Interviewer: What stands out at this site on the Pseudomonas integrase?

Designer: A phenylalanine in a loop between helices, which both chains of the starting antibody Fv touch. All structures and changes in binding here are predictions, not measurements.

Interviewer: The target sequence is: MATSDPLLKKTFRDDLKELVQLVRMDEKYAALVVDGFLPIDKSSSLYSFQRKVRIEELSKKYGIPLDGDTV

The starting Fv is: VH: QVHLVQSGSELKKPGASVKVSCKASGYTFTELFIKWVRQAPGQGLEWMGWILAEVGKPAYAQGFTGRFVFSLDTSVDTAFLEISSLKTEDTGIYYCATAVVSDYYDSSGHYTIYDVWGRGTLVTVSS VL: QSVLTQPPSASGTPGQSVNISCSGSSSNIGSNSVYWYQQLPGTAPKLLIYRNSKRASGVPDRFSGSKSDTSASLAISGLRSEDEADYYCATNDSSEGVQLFGGGTKLTVL

The two are predicted to dock like this:
């Protein structure tokens, strides 16, 4: 269904902005951990996991394939 | 570019309290972590712990779980270290530091890491 | 009681090479990336090496890092008088969820 509804376009843009920011944070967090600038503790691991869950939710909502997914 | 500005030197008596500030600029504050590092006179670097600005929940190294408190004020992009019941052995330089990853990949697909330290805050505890 | 052990001092003459060792355990150096700091007198630490062997931006190629098993080494070739500083290794410790600094090595260039 094509969407020209302004509210649906705004919702999509807000969700896309959130997805982009979550992916950027996840990549930056991973780089800092791998390079030894952040230790892994229980609370930071929980927040990293919550980001990954939200990324997956948004990806599924809009049918955006993750790496290894069949189109 | 990330920049960390620390508050000035402090001279205190035993039993007093001190609050050191670390103001961040040039980056989204809620995406930073802030670590605190102590250096006693003539001694090495000692990791005290860190606080993730996204959450505001501190983590402390062993030995720093009592009189030391990390906190944030996101309205002014500032991290704080408070030391209560000061002892003469608390004398030293207290650094705040962070690291951020560049927004670019280089031609090899690698990020650049920016390691950023404040200049340090000298806390002197003397009777 | 996780510690990173460095020699307290090292020395060399201009033009020589020096190695600064850092010894740890399987829970820190053995399973985590090692990084190195230079601290010039009266200044904040400056990152030299991260990811065991990658030089930070602006660090000359005469500084190099390596790691084997539970030990790491910082090598400085072509010593210069401006290299006189304290050097610290650092890494995460996975068993305690903390960062560790070595005790530091004071390098004197004679």
């Amino acid at each position: 269904m094509a969407t020209s509804d302004p509210l649906l376009k705004k919702t999509f843009r807000d969700d896309l902005k959130e997805l982009v920011q979550l992916v950027r944070m996840d990549e930056k967090y991973a780089a800092l951990v791998v390079d030894g600038f952040l230790p892994i503790d229980k609370s930071s691991s929980l927040y990293s996991f919550q980001r990954k869950v939200r990324i997956e939710e948004l990806s599924k909502k809009y049918g955006i394939p993750l790496d290894g997914d069949t189109v | 570019q990330v920049h960390l500005v620390q508050s000035g030197s402090e001279l205190k008596k035993p039993g007093a309290s001190v609050k050191v500030s670390c103001k961040a600029s040039g980056y989204t504050f809620t995406e930073l972590f802030i670590k605190w590092v102590r250096q006693a006179p003539g001694q090495g670097l000692e990791w005290m712990g860190w606080i993730l600005a996204e959450v505001g929940k501190p983590a402390y190294a062993q030995g720093f779980t009592g009189r030391f408190v990390f906190s944030l004020d996101t309205s002014v992009d500032t991290a704080f270290l408070e030391i209560s019941s000061l002892k003469t052995e608390d004398t030293g330089i207290y650094y705040c530091a962070t690291a951020v990853v560049s927004d670019y990949y280089d031609s090899s697909g690698h990020y650049t890491i920016y390691d950023v330290w404040g200049r340090g805050t000298l806390v002197t505890v003397s009777s | 009681q996780s510690v990173l052990t460095q020699p307290p001092s090292a020395s060399g003459t201009p033009g020589q090479s020096v190695n600064i060792s850092c010894s740890g355990s399987s829970s820190n150096i053995g399973s985590n990336s090692v990084y190195w700091y230079q601290q010039l007198p009266g200044t904040a630490p400056k990152l030299l090496i991260y990811r065991n062997s990658k030089r930070a931006s602006g660090v000359p190629d005469r500084f190099s890092g390596s790691k084997s098993d539970t030990s790491a080494s910082l090598a400085i070739s072509g010593l210069r008088s401006e290299d006189e500083a304290d050097y610290y290794c650092a890494t995460n410790d996975s068993s305690e969820g903390v960062q560790l600094f070595g005790g530091g090595t004071k390098l004197t260039v004679l």

Numbering runs sequentially along each chain, and residues without VH or VL belong to the target. Does VL p.Tyr50Phe make the association less stable?

Designer: No, predicted stability is about the same. This framework ring lies against Asp35 and Phe37 with or without its hydroxyl, so that group seems dispensable. The starting design remains the baseline.

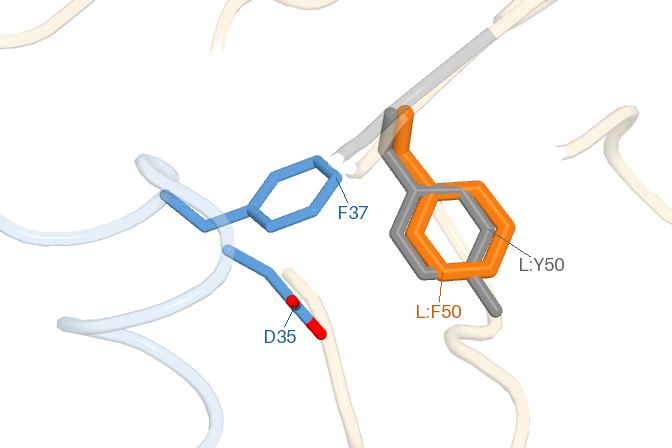
VL p.Tyr50Phe beside target Asp35 and Phe37, with the old side chain gray, the new one orange and target residues blue. Each close-up shows one of several predicted models, with close polar atoms joined by dashes; only those that persist from model to model count as bonds in the text.

Interviewer: Quick question: does VH p.Lys57Asn improve binding?

Designer: No, predicted binding stays about the same. In CDR-H2, lysine rests against Ser43, whereas the asparagine variant makes a backbone hydrogen bond with it, and VH Leu52 picks up Tyr47. These contacts bring no clear advantage, so lysine stays.

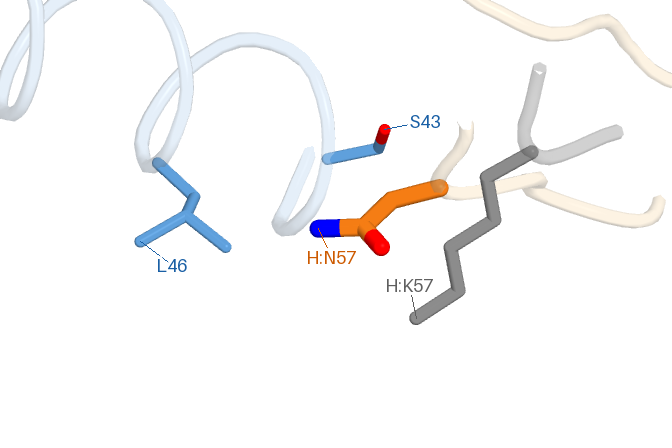
VH p.Lys57Asn with target Ser43 and Leu46.

Interviewer: With VH p.Tyr111Leu and VL p.Val98Ala, does the binder hold on as well as before?

Designer: No, it is predicted to hold on less well. In the baseline, VH Tyr111 in CDR-H3 covers Ala31, and VL Val98 in CDR-L3 grazes Pro39. The variant cannot be placed reliably. Both side chains shrink, but I can't say which matters, and neither change is kept.

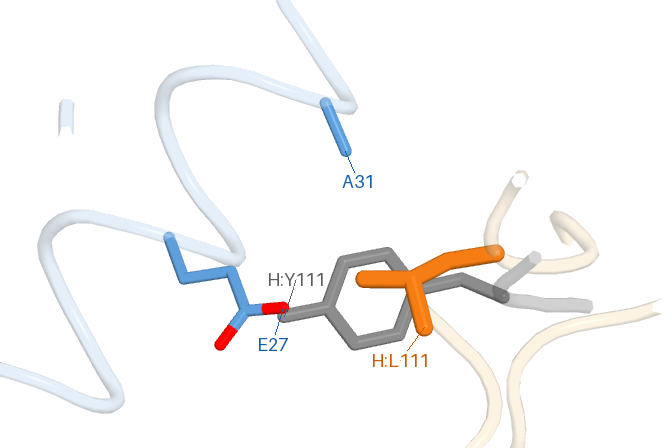
VH p.Tyr111Leu with target Glu27 and Ala31.

Interviewer: State how VL p.Tyr35Trp alters the interaction.

Designer: The modelled interaction is diminished. This CDR-L1 tyrosine sits against Gly36 and hydrogen-bonds to its backbone. With tryptophan, no trustworthy arrangement emerges. The larger ring may be too bulky so close to the target's main chain, and the baseline stands.

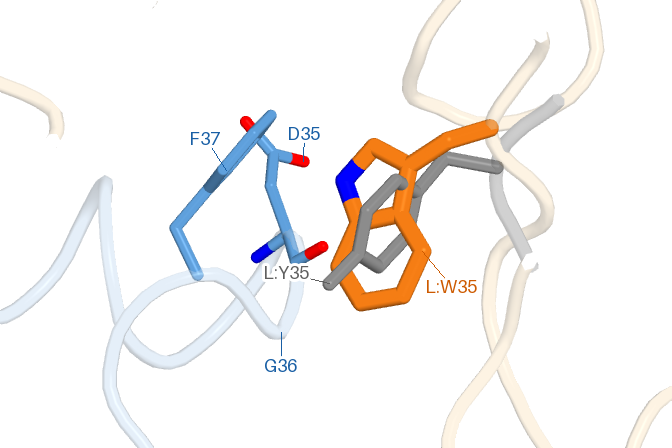
VL p.Tyr35Trp with target Asp35, Gly36 and Phe37.

Interviewer: Do VL p.Arg51Phe and VL p.Asn92Asp together favour binding or disfavour it?

Designer: They strongly disfavour it in the prediction, and are dropped. VL Arg51 in CDR-L2 forms a salt bridge with Asp35. VL Asn92 in CDR-L3 touches Gly36 and Pro39 and hydrogen-bonds to the Leu38 backbone. The variant's position is uncertain, but removing a positive charge and adding a negative one near an acidic loop could both be costly.

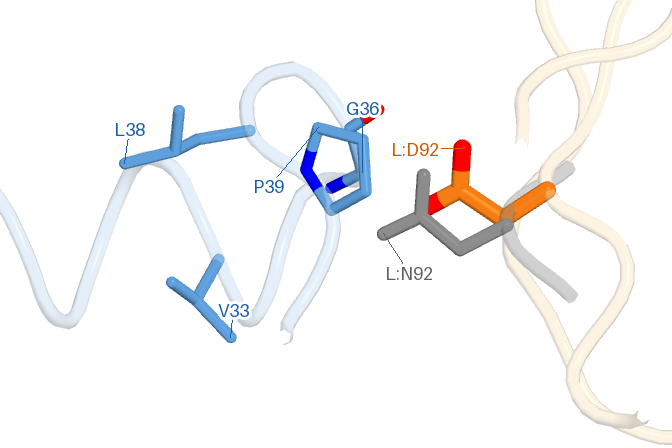
VL p.Asn92Asp with target Val33, Gly36, Leu38 and Pro39.

Interviewer: Tell me plainly whether VL p.Tyr35Phe with VL p.Tyr50Glu helps or harms.

Designer: Neither, really, by prediction. VL Phe35 loses the Gly36 hydrogen bond but spreads across Asp35 to Phe37, while VL Glu50 keeps only Phe37. VH Ile113 gains Leu32 and Asp35, and VL Asn92 bonds to the Gly36 backbone. However, VL Ser33 and VL Gln99 lose bonds to the Val34 and Phe37 backbones. Gains and losses seem to cancel, leaving the baseline in place.

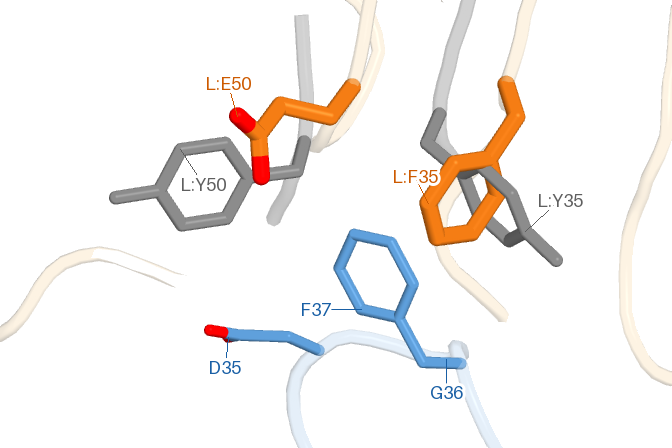
VL p.Tyr35Phe and VL p.Tyr50Glu with target Asp35, Gly36 and Phe37.

Interviewer: Do VL p.Tyr35Thr and VL p.Tyr50Val make the association less stable?

Designer: No, it is predicted to become more stable, and this design becomes the baseline. Threonine gives up the Gly36 bond and only brushes Asp35 and Phe37, while valine still contacts both. VL Gln99 loses its Phe37 backbone bond, and VH Ile113 gains Leu32 and Asp35. Smaller side chains may let the loop settle better, though similar shifts accompanied the previous design, so the contacts don't fully explain the gain.

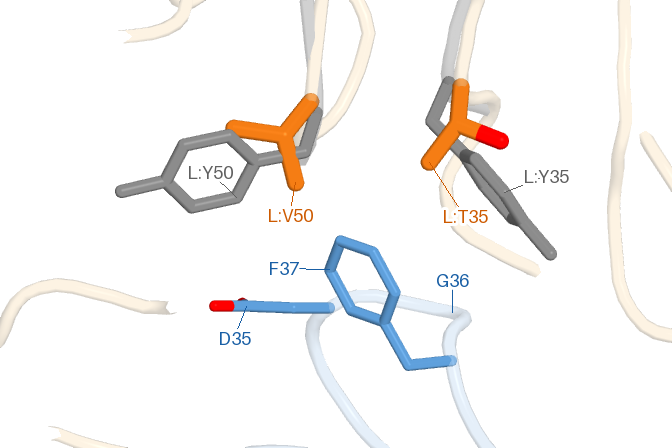
VL p.Tyr35Thr and VL p.Tyr50Val with target Asp35, Gly36 and Phe37.

Interviewer: Does the binder do better with VH p.Tyr111Phe and VH p.Asp115Tyr?

Designer: No, computed binding stays about the same. In this baseline VH Tyr111 also hydrogen-bonds to Asp35, whereas phenylalanine merely skims Ala31. The new VH Tyr115, also in CDR-H3, keeps the Phe37 contact and bonds to Asp35 instead. VH Phe33 and VH Lys35 gain contacts, but VH Glu-like charge pairing from VH Asp103 to Arg24 and Lys28 is lost. It looks like an even trade, and the pair is set aside.

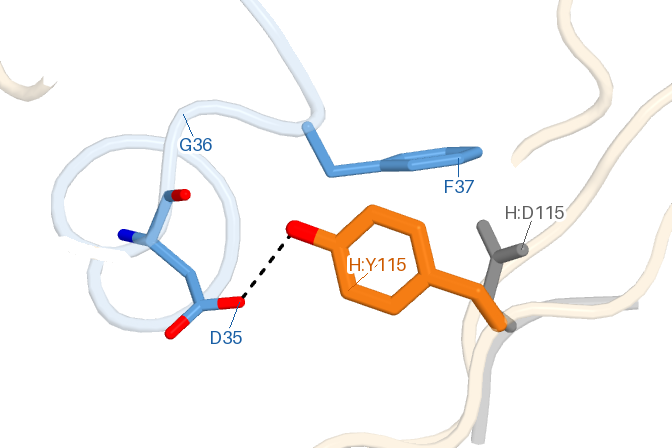
VH p.Asp115Tyr with target Asp35, Gly36 and Phe37.

Interviewer: Does the VH p.Lys57Glu variant still hold on as well?

Designer: Yes, just as well in the model. Either side chain only grazes Ser43. With positive, neutral and negative residues all faring alike, charge seems unimportant here. The baseline keeps lysine.

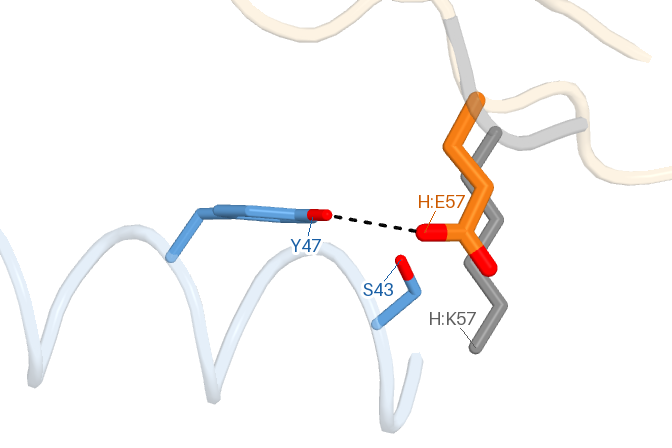
VH p.Lys57Glu with target Ser43 and Tyr47.

Interviewer: What do VH p.Val55Met and VH p.Tyr111Phe do to the interaction?

Designer: They leave the predicted interaction essentially unaltered. In CDR-H2, methionine leans on Tyr47 as valine does. VH Phe111 keeps Ala31 but loses Asp35, suggesting that hydrogen bond is not essential. Neither change carries forward.

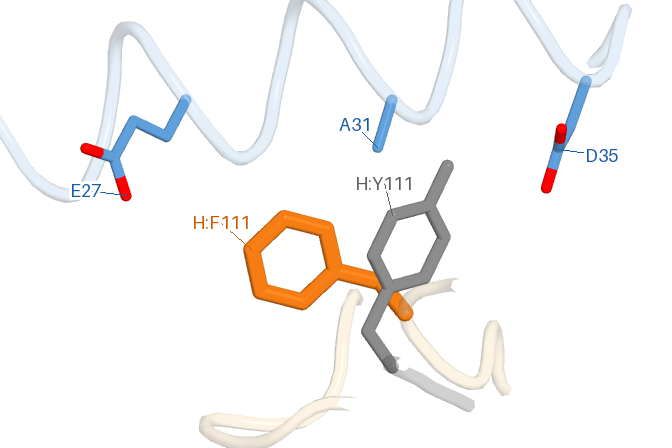
VH p.Tyr111Phe with target Glu27, Ala31 and Asp35.

Interviewer: Does VH p.Phe33Met favour binding or disfavour it?

Designer: Neither, the prediction suggests. This CDR-H1 residue meets Leu32 and Leu38 either way. A flexible hydrophobic chain apparently suits those leucines as well as a ring does. The baseline is unchanged.

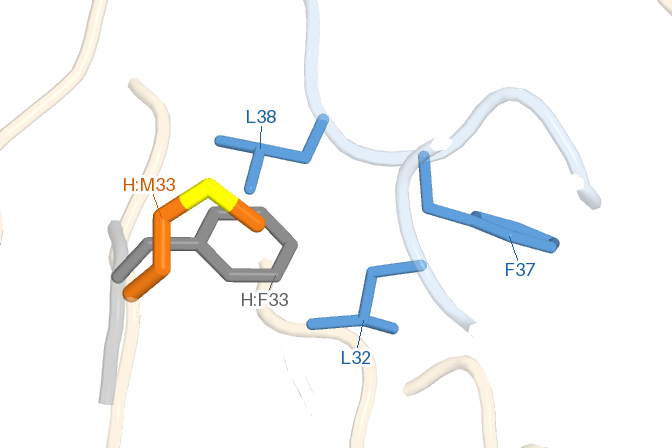
VH p.Phe33Met with target Leu32, Phe37 and Leu38.

Interviewer: Plainly, does VH p.Asp103Phe help or harm?

Designer: Neither, as modelled. This CDR-H3 aspartate forms salt bridges with Arg24 and Lys28 on a target helix. Phenylalanine instead lies along Glu27 and Lys28, and VH Glu54 gains a salt bridge with the target's Arg51. These may offset the lost charge pairing. Aspartate stays.

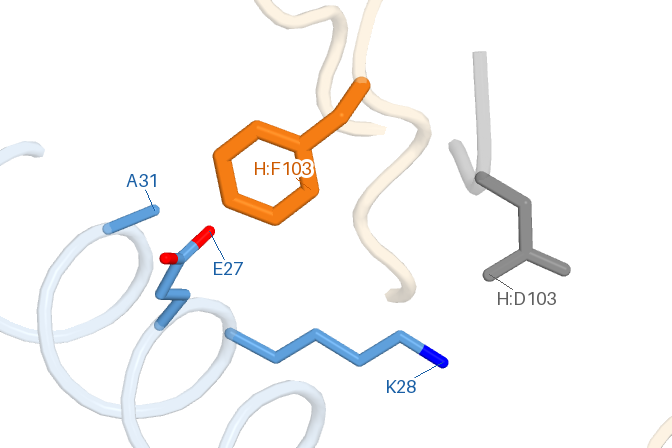
VH p.Asp103Phe with target Glu27, Lys28 and Ala31, the old binder laid onto the new pose.

Interviewer: Is the association less stable with VH p.Tyr105Ile and VL p.Asn92Gln?

Designer: Yes, it is predicted to be less stable, so both are discarded. VH Tyr105 in CDR-H3 brushes Glu27, while isoleucine makes no lasting contact. VL Gln92 keeps Gly36 and Pro39 but bonds to the backbone of Val33 instead of Leu38. VH Glu31 loses a salt bridge with Arg24, although VH Trp50 and VH Tyr111 gain hydrogen bonds. Asparagine's shorter reach may suit the loop better, but either change could be responsible.

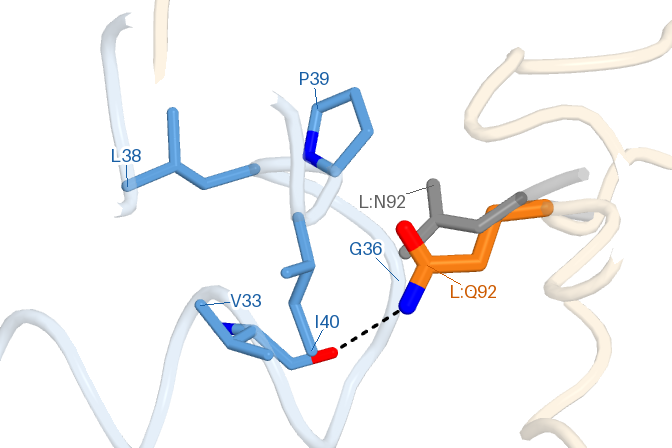
VL p.Asn92Gln with target Val33, Gly36, Leu38, Pro39 and Ile40.

Interviewer: Quickly, do VH p.Glu54Ile and VL p.Val50Ala improve binding?

Designer: No, expected binding is about the same. In CDR-H2, isoleucine keeps glutamate's contact with Tyr47 but cannot hydrogen-bond to it. Alanine retains Phe37 and loses Asp35. New bonds from VH Trp50 to Asp41 and between the VL Arg51 and Asp35 backbones may compensate. The baseline holds.

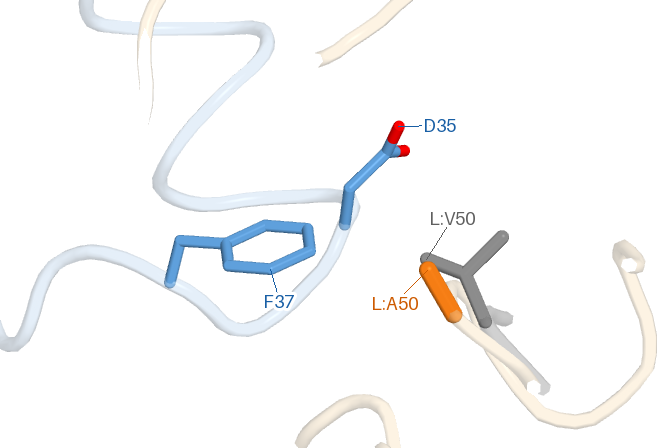
VL p.Val50Ala with target Asp35 and Phe37.

Interviewer: With VH p.Phe33Leu and VH p.Asp103Glu, does it hold on as well as before?

Designer: Yes, and even better by prediction, making this the baseline. Leucine keeps Leu38 but leaves Leu32, and glutamate preserves the salt bridges with Arg24 and Lys28. VH Glu31 gains a hydrogen bond to Gln21, while VH Trp50 bonds to Asp41 and touches Ser43. A smaller hydrophobe and a longer acid may let VH seat better, though their contributions can't be separated.

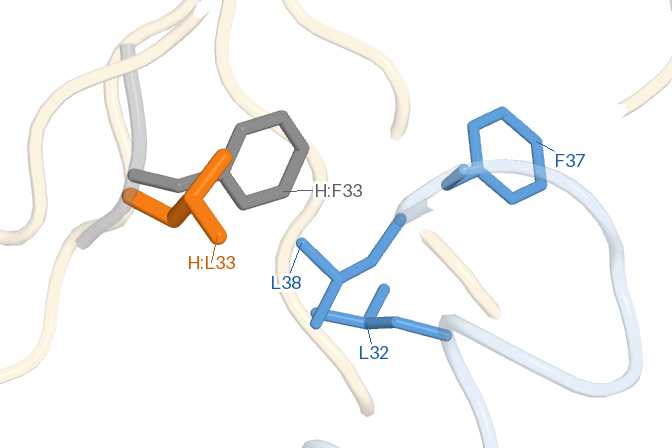
VH p.Phe33Leu with target Leu32, Phe37 and Leu38.

Interviewer: State how VH p.Glu54His and VH p.Ala99Asp alter the interaction.

Designer: The predicted interaction is greatly diminished, and neither is kept. Glutamate now just grazes Tyr29, whereas histidine contacts Met25. In CDR-H3, aspartate replaces alanine directly against Phe37. VH Lys35 gains a bond to the Phe37 backbone, but VH Asp115 loses that residue, and the Gln21 and Asp41 hydrogen bonds disappear. I suspect the cost of burying an acid against the ring, though histidine may contribute.

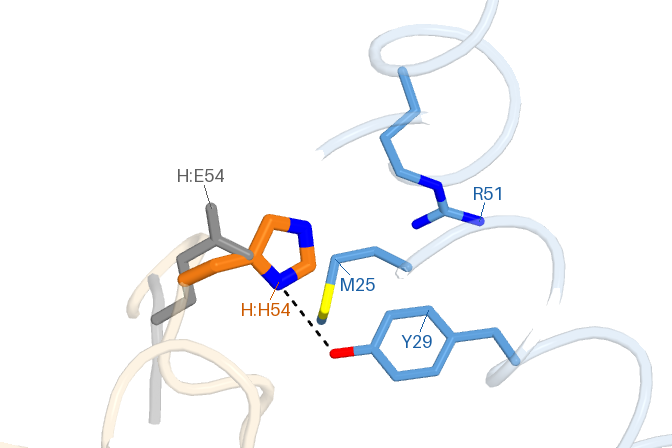
VH p.Glu54His with target Met25, Tyr29 and Arg51.

Interviewer: Does VH p.Lys35Arg favour binding or disfavour it?

Designer: It favours it in the prediction, and joins the baseline. This CDR-H1 lysine hardly reaches Phe37, but arginine rests against it, plausibly because its long side chain ends in a flat, charged group suited to aromatic rings. VH Leu33 gains Leu32 and Phe37, and VH Val101 makes a backbone hydrogen bond with Lys28. That apparently outweighs VH Glu31 losing its Lys28 salt bridge, VH Trp47 losing Pro39 and VL Thr35 losing Phe37.

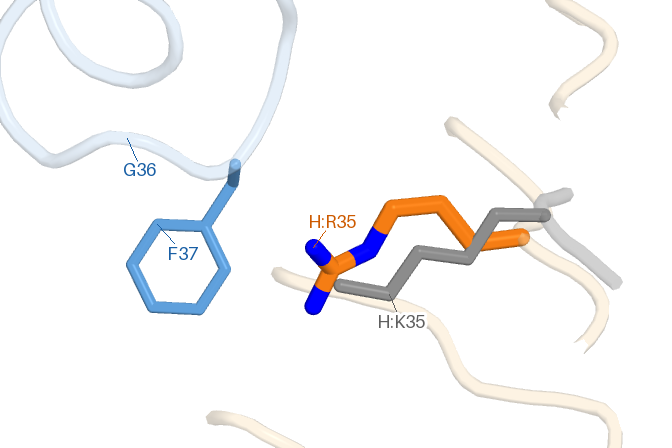
VH p.Lys35Arg with target Gly36 and Phe37.

Interviewer: Which design is best overall?

Designer: That one, carrying VH p.Phe33Leu, p.Lys35Arg and p.Asp103Glu with VL p.Tyr35Thr and p.Tyr50Val. It is predicted to bind far better than the start, with moderate confidence in the modelled interface.

Its sequence is: VH: QVHLVQSGSELKKPGASVKVSCKASGYTFTELLIRWVRQAPGQGLEWMGWILAEVGKPAYAQGFTGRFVFSLDTSVDTAFLEISSLKTEDTGIYYCATAVVSEYYDSSGHYTIYDVWGRGTLVTVSS VL: QSVLTQPPSASGTPGQSVNISCSGSSSNIGSNSVTWYQQLPGTAPKLLIVRNSKRASGVPDRFSGSKSDTSASLAISGLRSEDEADYYCATNDSSEGVQLFGGGTKLTVL

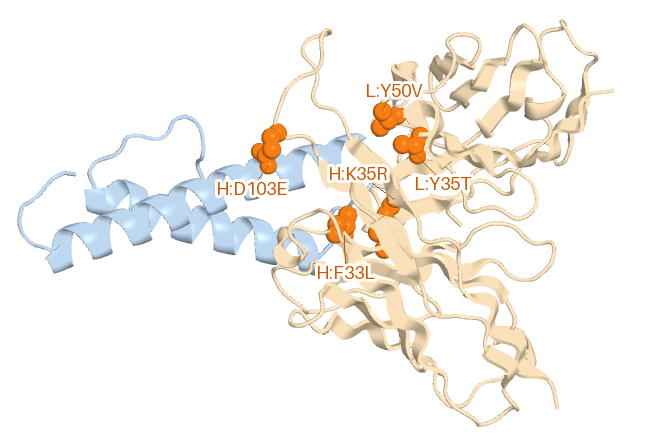
The whole final complex, target pale blue and binder pale orange, with side chains that differ from the start as orange spheres.

Interviewer: So what does this target want from a binder?

Designer: The predictions favour enclosing Phe37 with compact hydrophobic side chains, here VH Leu33, Ala99 and Ile113 and VL Leu47 and Val50, with VH Arg35 alongside. The surrounding loop suits neutral amides that bond to its backbone, VL Asn92 and Gln99, while Asp35 pairs with VL Arg51.

On the flanks, the models keep acids at VH 31 and 103 facing Arg24 and Lys28, although phenylalanine is tolerated at the latter. They also keep an aromatic ring at VH 111 over Ala31, and VH Trp50 across Leu38, Pro39 and Asp41. VH 57 seems permissive.

The predictions argue against tryptophan at VL 35. Less certainly, because these changes come in pairs, they discourage an acid at VH 99, leucine at VH 111, and replacing VL Arg51 or VL Asn92.